Designing a Binder for a Bacillus Methyltransferase

The target was a class I SAM-dependent methyltransferase from Bacillus, and the chain used may be one domain of it.

Target sequence: MRKHGEQYDKVLSVNNFTIWDDPKTGLLNLYHTLKPGGKLVIVMQPREKGADASRTKEMGENILNDLQFAGFDHFSVEYEEIRPTLAVCVTAKKPRSE

Starting binder: QKYNIELPIYDEDEDVELEAEVEVEPEPEGETEILIIRAKKKGKKKKILILINVADFISDDGKKLTERGYEIAGLRFIKESYLAAAKELKKLLQ

Predicted starting complex, target first:
Amino acid sequence: MRKHGEQYDKVLSVNNFTIWDDPKTGLLNLYHTLKPGGKLVIVMQPREKGADASRTKEMGENILNDLQFAGFDHFSVEYEEIRPTLAVCVTAKKPRSE
Amino acid sequence: QKYNIELPIYDEDEDVELEAEVEVEPEPEGETEILIIRAKKKGKKKKILILINVADFISDDGKKLTERGYEIAGLRFIKESYLAAAKELKKLLQ
């Protein structure tokens, strides 16, 4: 109950987004746990064999689309060269209620 | 297993260290464990949740942090502060 909603000003998720059984449900849960105006940051670096920059960019696009579906706004997508594979950082905010 | 660490997370709004409590959530999504870091600013109500895949930060033998885990964890927000937190996690795993 007290842990269910609007507890956090910021959430940072590192390398666990693509292993969620249902990423859209996971993002809705994070949306609800964030305070209005709260910030979500998702960082992913692909770990499977053969992964390359194309896979990282695909992850970034998928994350962005799912964040839009969940109702976040103020998106930022940035990429970082980290060995051995490109990493992506997607940032979004929970809308303030009026 | 429960970890107690001070987590020096840099808050871009304020250049202030945060205190944190760390938990490992066993098999939260099948065969993967997620390291949950619940940080708050000392004496304030600001709270930060950090979710980290244990497999990315913990070696196969469970004894130490990987170098890649440190780099990913330090990305973008929390250059020195997150690296310091990852260093504290390393102490817990040795």

Every structure and every outcome below was computed, by predicting the complex and judging its interface; nothing was measured.

The first variant carried Ile52→Phe and Leu75→Phe, and it was predicted to bind worse than the starting design. Ile52, on the binder's third strand, had packed against the target's Val14, and Leu75, in a loop after the second helix, against the target's Ile82. With both mutations in place the predicted complex was too uncertain for its contacts to be read. The larger rings may have fitted poorly beside these aliphatic neighbors, but the pair cannot be split. The starting design remained the working design.

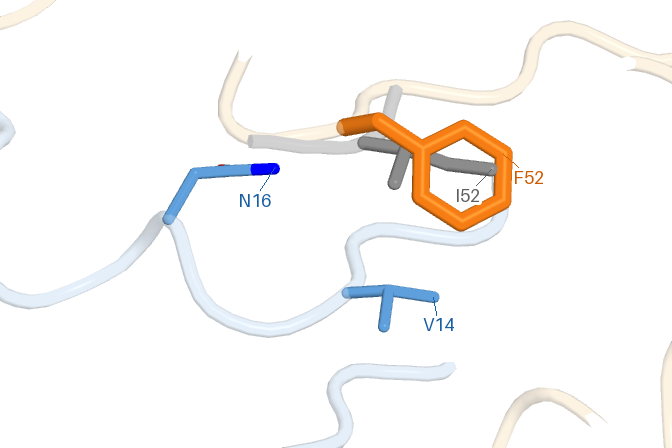
Ile52→Phe on the binder, with the old side chain in gray, the new one in orange and the target's Val14 and Asn16 in blue. These views use one predicted model apiece and draw its polar contacts as dashes; the description keeps to bonds found in a majority of the models.

Next came Leu49→Asn with Ala55→Ser. This variant ranked worse. Leu49, in the middle of strand 3, had packed on the target's Tyr8 and Val11 while its backbone paired with Lys10 and Leu12. Ala55, at the start of the first helix, had made a backbone hydrogen bond to the target's Arg47. The prediction gave no dependable placement for either replacement. Asparagine is polar and a poor substitute for leucine in a greasy contact, which may be part of the reason. The working design did not change.

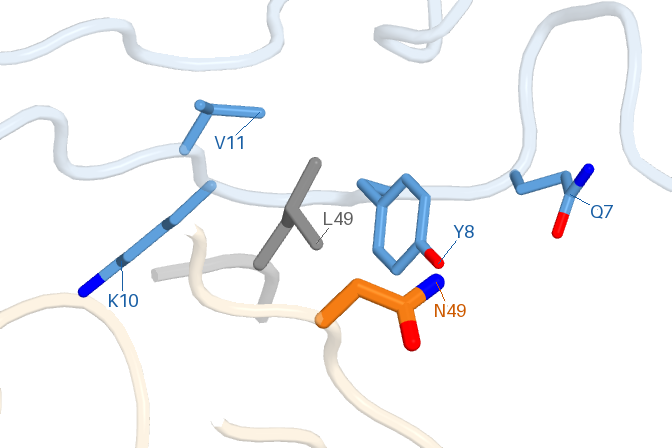
Leu49→Asn, laid onto the earlier design's pose, near the target's Gln7, Tyr8, Lys10 and Val11.

The third variant combined Ile48→Trp and Ile50→Asn, two more strand 3 positions. Its predicted affinity was lower than the working design's, so it was set aside. Ile48 had lain against the target's Lys10, and Ile50 against the target's Leu12. No trustworthy pose came back, so the fate of those contacts is unknown. Putting a polar asparagine opposite Leu12 probably did not help; what the tryptophan contributed cannot be told.

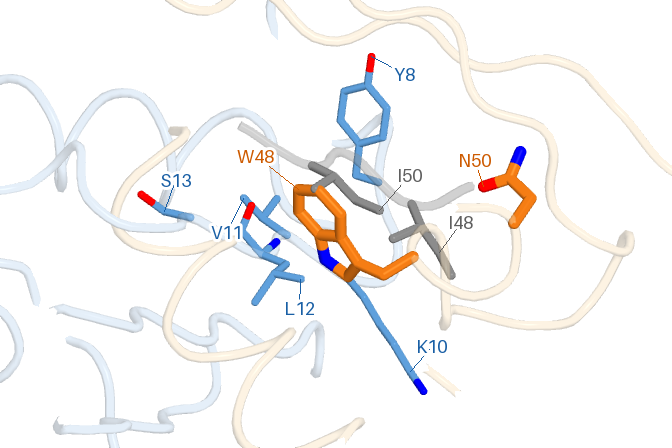
Ile48→Trp and Ile50→Asn, laid onto the earlier design's pose, with the target's Tyr8, Lys10, Val11, Leu12 and Ser13.

Ile48→Leu and Arg76→Val were then tried together, and the result was predicted to bind more weakly. Again Ile48 started out packed on the target's Lys10, whereas Arg76, in the loop after helix 2, had no lasting contact with the target. The modelled complex was not settled enough to show what leucine or valine did. Since leucine and isoleucine are so alike in size and polarity, the contacts offer no clear explanation. The starting design was kept.

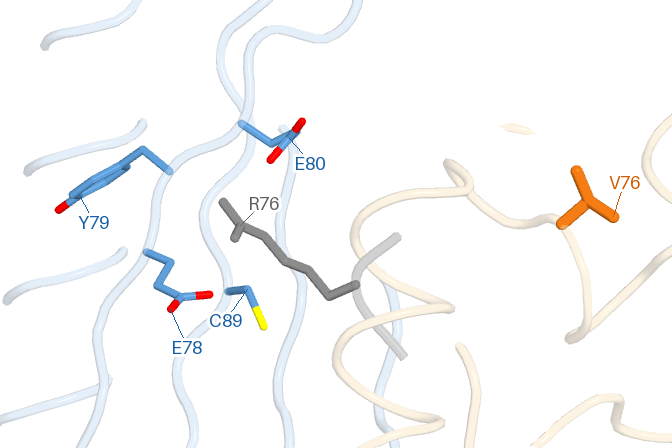
Arg76→Val, laid onto the earlier design's pose, near the target's Glu78, Tyr79, Glu80 and Cys89.

In the fifth variant the mutations were Glu31→Lys and Ile48→Tyr. It ranked better and became the working design. Residue 31, in a loop before strand 2, made no steady contact either before or after. Tyr48 kept the packing on the target's Lys10, where its aromatic face and polar hydroxyl may suit a long, charged side chain better than isoleucine did. The pose also shifted: the binder's Arg68 gained a hydrogen bond to the target's Gln45, Glu71 a salt bridge with Arg83, and Phe77 packing on Glu80. The gain belongs to the pair.

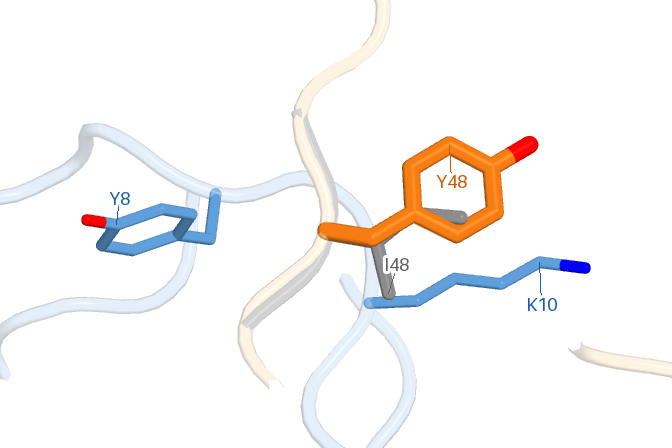
Ile48→Tyr on strand 3, with the target's Tyr8 and Lys10.

Asp61→Glu and Tyr70→Phe, both on the binder's second helix, made up the following variant, and its predicted affinity was much higher. Neither original residue had held a steady contact. Afterwards Glu61 packed on the target's Pro84 and Phe70 on the target's Leu12. Losing the hydroxyl probably made the ring at 70 a better match for greasy Leu12. As the pose moved, the binder's Leu65 settled against Val14 and Asn15, while Arg68 gave up its contacts with Gln45 and Arg47. Both mutations were carried forward, with the credit shared.

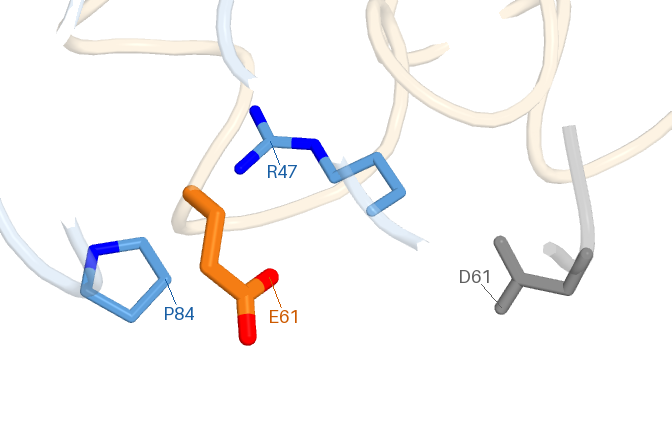
Asp61→Glu, with the old binder laid onto the new pose, near the target's Arg47 and Pro84.

Asp56→Asn and Phe70→Ala were paired next, and this variant was predicted to bind far worse. Asp56, at the start of helix 1, had formed a salt bridge with the target's Arg47 and a hydrogen bond to Asn15; Asn56 held neither. Ala70 no longer reached Leu12. Asparagine has no charge to offer an arginine, and alanine has little surface to offer a leucine, so either loss could have hurt. Leu65 and Glu61 also lost their packing on the target. The working design stood.

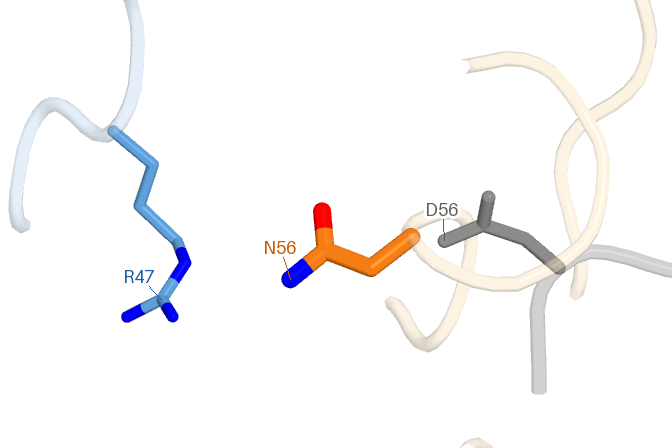
Asp56→Asn, with the old binder laid onto the new pose, near the target's Arg47.

Arg38→Met, on strand 2, and Leu75→Lys, in the loop after helix 2, came together in a variant that ranked far worse. In the working design Arg38 hydrogen-bonded to the target's Tyr8, and Leu75 packed on the target's Leu12. Met38 and Lys75 had no steady contact at all. Methionine cannot replace arginine's polar contact, and a charged lysine is a poor partner for leucine, which may explain the drop. Ile52 also came away from Val14 as the pose shifted. Neither mutation was kept.

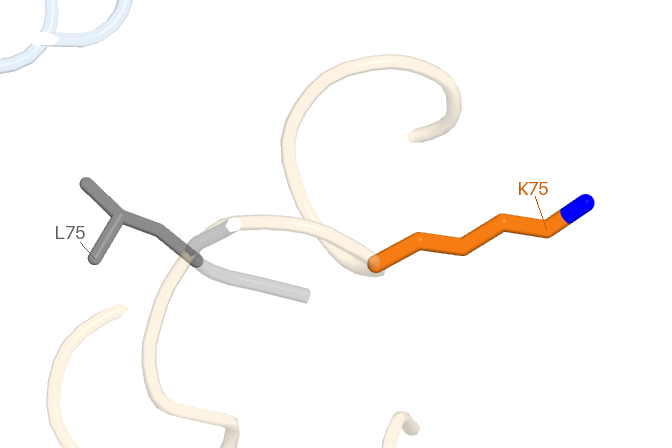
Leu75→Lys, with the old binder laid onto the new pose and no target residue close enough to be drawn.

The ninth variant joined Leu49→Tyr to Phe70→Ala. Predicted affinity was again much lower, and the working design carried on unaltered. Leu49 had packed on the target's Tyr8 and Val11, and Phe70 on Leu12, but the new complex was too poorly defined to show what replaced them. Ala70 had now appeared in two strongly weakened variants with different partners. That points toward a need for the phenylalanine's bulk, without proving it.

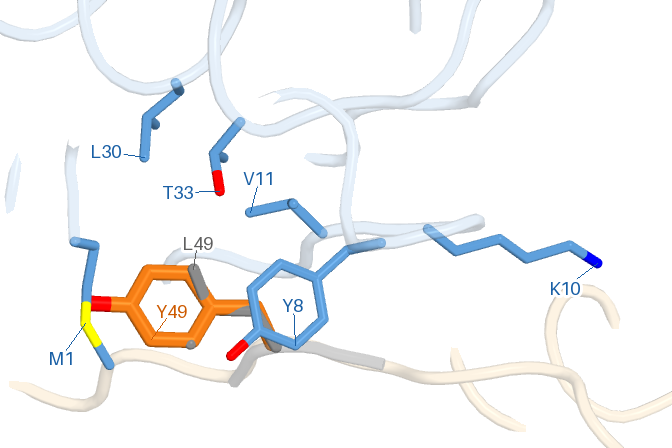
Leu49→Tyr on strand 3, with the target's Met1, Tyr8, Lys10, Val11, Leu30 and Thr33.

Tyr48→Phe was tested alongside Gly74→Arg, a mutation at the end of helix 2. The variant was predicted to bind much more weakly, and was dropped. Phe48 still packed on the target's Lys10, just as Tyr48 had. Gly74 had only brushed Lys10, and Arg74 found no steady partner. One possible reason is that arginine brought a positive charge toward an already positive lysine. Loss of the tyrosine hydroxyl may also have mattered, and this pair cannot separate the two.

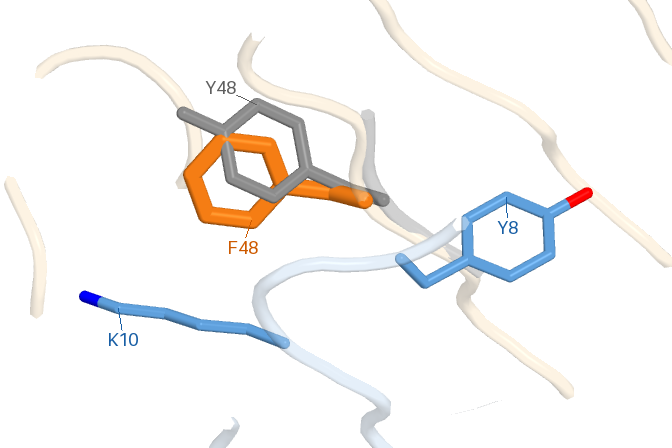
Tyr48→Phe on strand 3, with the target's Tyr8 and Lys10.

Then came Asp56→Tyr and Leu65→Arg, one on each helix, and the outcome was far worse than the working design. Tyr56 still packed on the target's Asn15 and Arg47, but the salt bridge with Arg47 was gone. Leu65 had nestled among the target's Val14, Asn15, Val43 and Gln45; Arg65 kept none of this. A charged side chain is a likely misfit beside the two valines. Arg38, Glu61 and Arg68 lost contacts too, and the working design was retained.

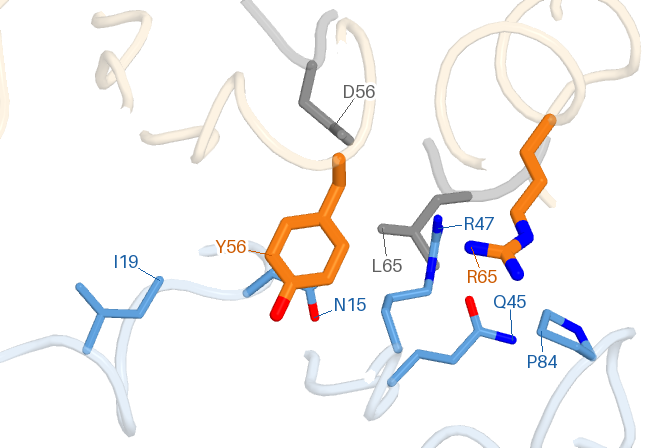
Leu65→Arg and Asp56→Tyr, with the old binder laid onto the new pose, near the target's Asn15, Ile19, Gln45, Arg47 and Pro84.

With Asp15→Glu and Asn53→Thr, the variant ranked better and replaced the working design. Residue 15 sat in a loop away from the target throughout. At the end of strand 3, Thr53 kept its packing on the target's Asn16 but lost the backbone pairing with Val14 that Asn53 had made. Elsewhere, the binder's Arg68 gained a salt bridge with the target's Glu78, an attraction of opposite charges that may have outweighed the loss. The local contacts alone do not explain the improvement.

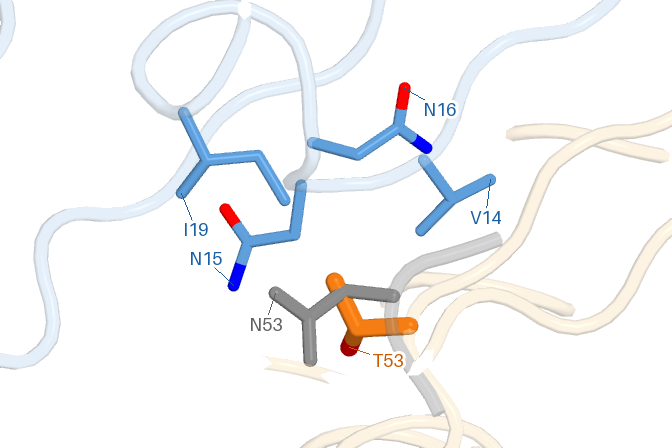
Asn53→Thr at the end of strand 3, near the target's Val14, Asn15, Asn16 and Ile19.

Leu49→Val and Ile50→Met left predicted affinity about where it was, so the working design was not replaced. Val49 held on to the target's Tyr8 and Val11 and to the backbone pairing with Lys10 and Leu12. Met50 still packed on Leu12. Each mutation swapped one greasy side chain for another, which probably explains the near-tie. The one recorded loss was Arg68's packing on Ile82.

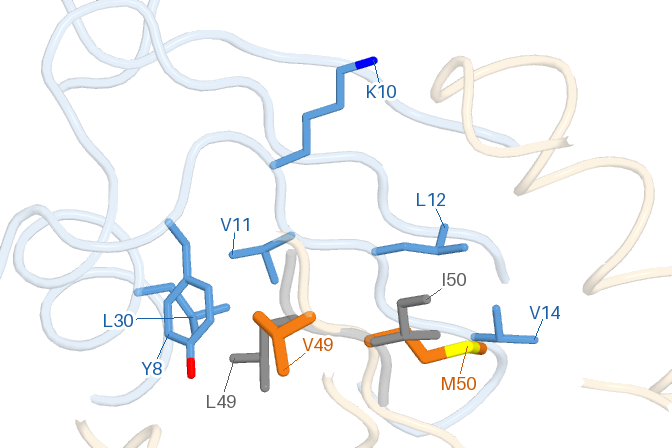
Leu49→Val and Ile50→Met, with the target's Tyr8, Lys10, Val11, Leu12, Val14 and Leu30.

Arg68→Asn and Ala73→Glu, both on helix 2, gave a variant that was predicted to bind far worse. Arg68 had formed salt bridges with the target's Glu78 and Glu80 and packed on Ile82, while Ala73 had made a backbone hydrogen bond to Lys10. All of these contacts vanished, and the binder adopted a different pose. Neutral, shorter asparagine cannot stand in for arginine between two glutamates, a plausible contributor. The working design stayed in place.

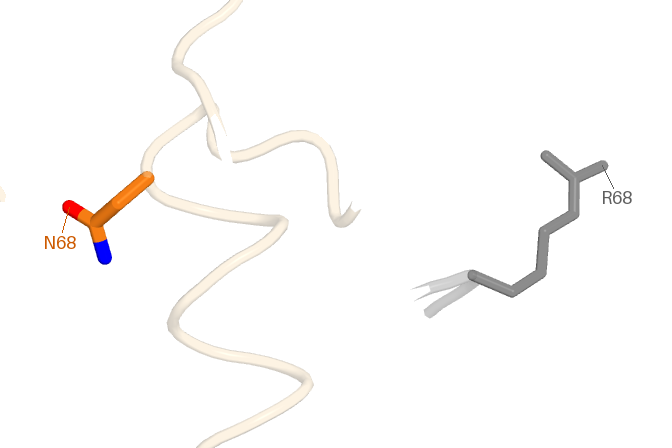
Arg68→Asn, with the old binder laid onto the new pose and no target residue close enough to be drawn.

The fifteenth variant had two loop mutations, Glu27→Arg and Thr32→His. It was predicted to bind more tightly, and both were carried forward. Arg27 came just within reach of the target's Trp20, where Glu27 had touched nothing. His32 stayed packed on the target's Ile19, as Thr32 had been, and its larger ring may cover more of that residue. Thr53's side chain also gained a hydrogen bond to the backbone of Asn15, and Leu65 reached Met44. Which mutation mattered more is unresolved.

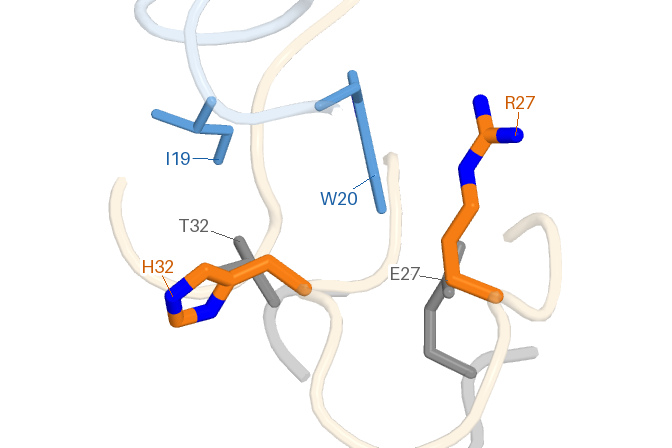
Thr32→His and Glu27→Arg in the binder's loops, with the target's Ile19 and Trp20.

Leu49→Tyr returned, this time with Ile52→Met, and the variant ranked level with the working design, which was kept. Tyr49 preserved the packing on the target's Tyr8 and Val11 and the backbone pairing, and added contact with Leu30. Met52 still packed on Val14. Against that, Thr53 lost its hydrogen bonds to Val14 and Asn15, and Leu65 lost Met44. Gains and losses may simply have balanced. The result also makes Tyr49 a less likely culprit in its earlier pairing with Ala70.

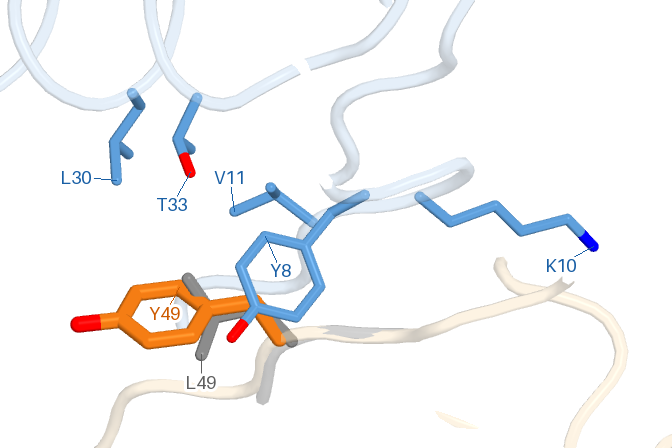
Leu49→Tyr on strand 3, with the target's Tyr8, Lys10, Val11, Leu30 and Thr33.

Lys47→Ile and Gly62→Lys formed the seventeenth variant, whose predicted affinity was far lower. Ile47, on strand 3, kept the packing on the target's Tyr8 and the backbone bonds to Asp9. On helix 2, Gly62 had only grazed the target's Arg47, whereas Lys62 packed on it, placing two positive charges together. That repulsion is a reasonable suspect, though losing Lys47's charge could also have counted. Thr53, Glu61 and Leu65 each lost a contact, and the working design was unchanged.

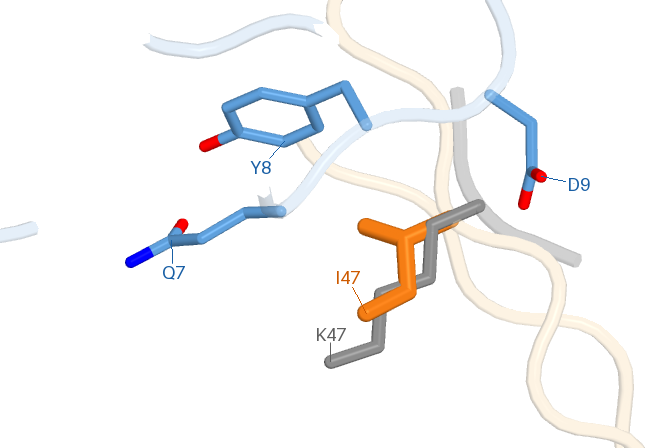
Lys47→Ile on strand 3, with the target's Gln7, Tyr8 and Asp9.

That left the variant with Arg27 and His32 as the best of the series, with a predicted affinity much higher than the starting design's. It also carried Glu15, Lys31, Tyr48, Thr53, Glu61 and Phe70.

Final binder: QKYNIELPIYDEDEEVELEAEVEVEPRPEGKHEILIIRAKKKGKKKKYLILITVADFISDEGKKLTERGFEIAGLRFIKESYLAAAKELKKLLQ

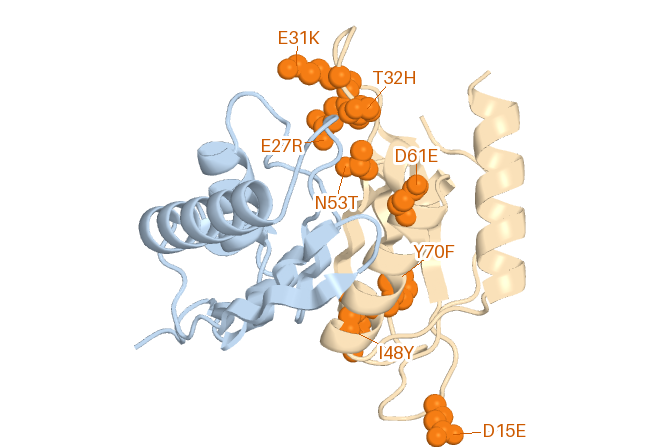
The whole final complex, with the target in pale blue, the binder in pale orange and the side chains that differ from the start as orange spheres.

What, then, does this target want from a binder? The predictions favor a strand, residues 47 to 53, that pairs with the target's own strand from Asp9 to Val14. Positions 49, 50 and 52 should stay greasy: valine or tyrosine at 49, and methionine at 50 or 52, were tolerated in the pairs tried, while pairs that put asparagine at 49 or 50 lost ground. Tyrosine is the favored choice at 48, against Lys10, although every alternative there was tested with a partner mutation.

On the helices, the predictions favor leucine at 65 and phenylalanine at 70, facing Val14 and Leu12. They also favor aspartate at 56 for Arg47, and arginine at 68 for the glutamates at 78 and 80. In the loops, histidine at 32 suits Ile19, and leucine at 75 did better than the pairs containing phenylalanine or lysine.

The things to avoid are charged side chains at greasy positions, the loss of a charge that has an opposite partner, and new positive charges near Arg47 or Lys10. These remain working rules, because mutations always came in twos and few effects were isolated.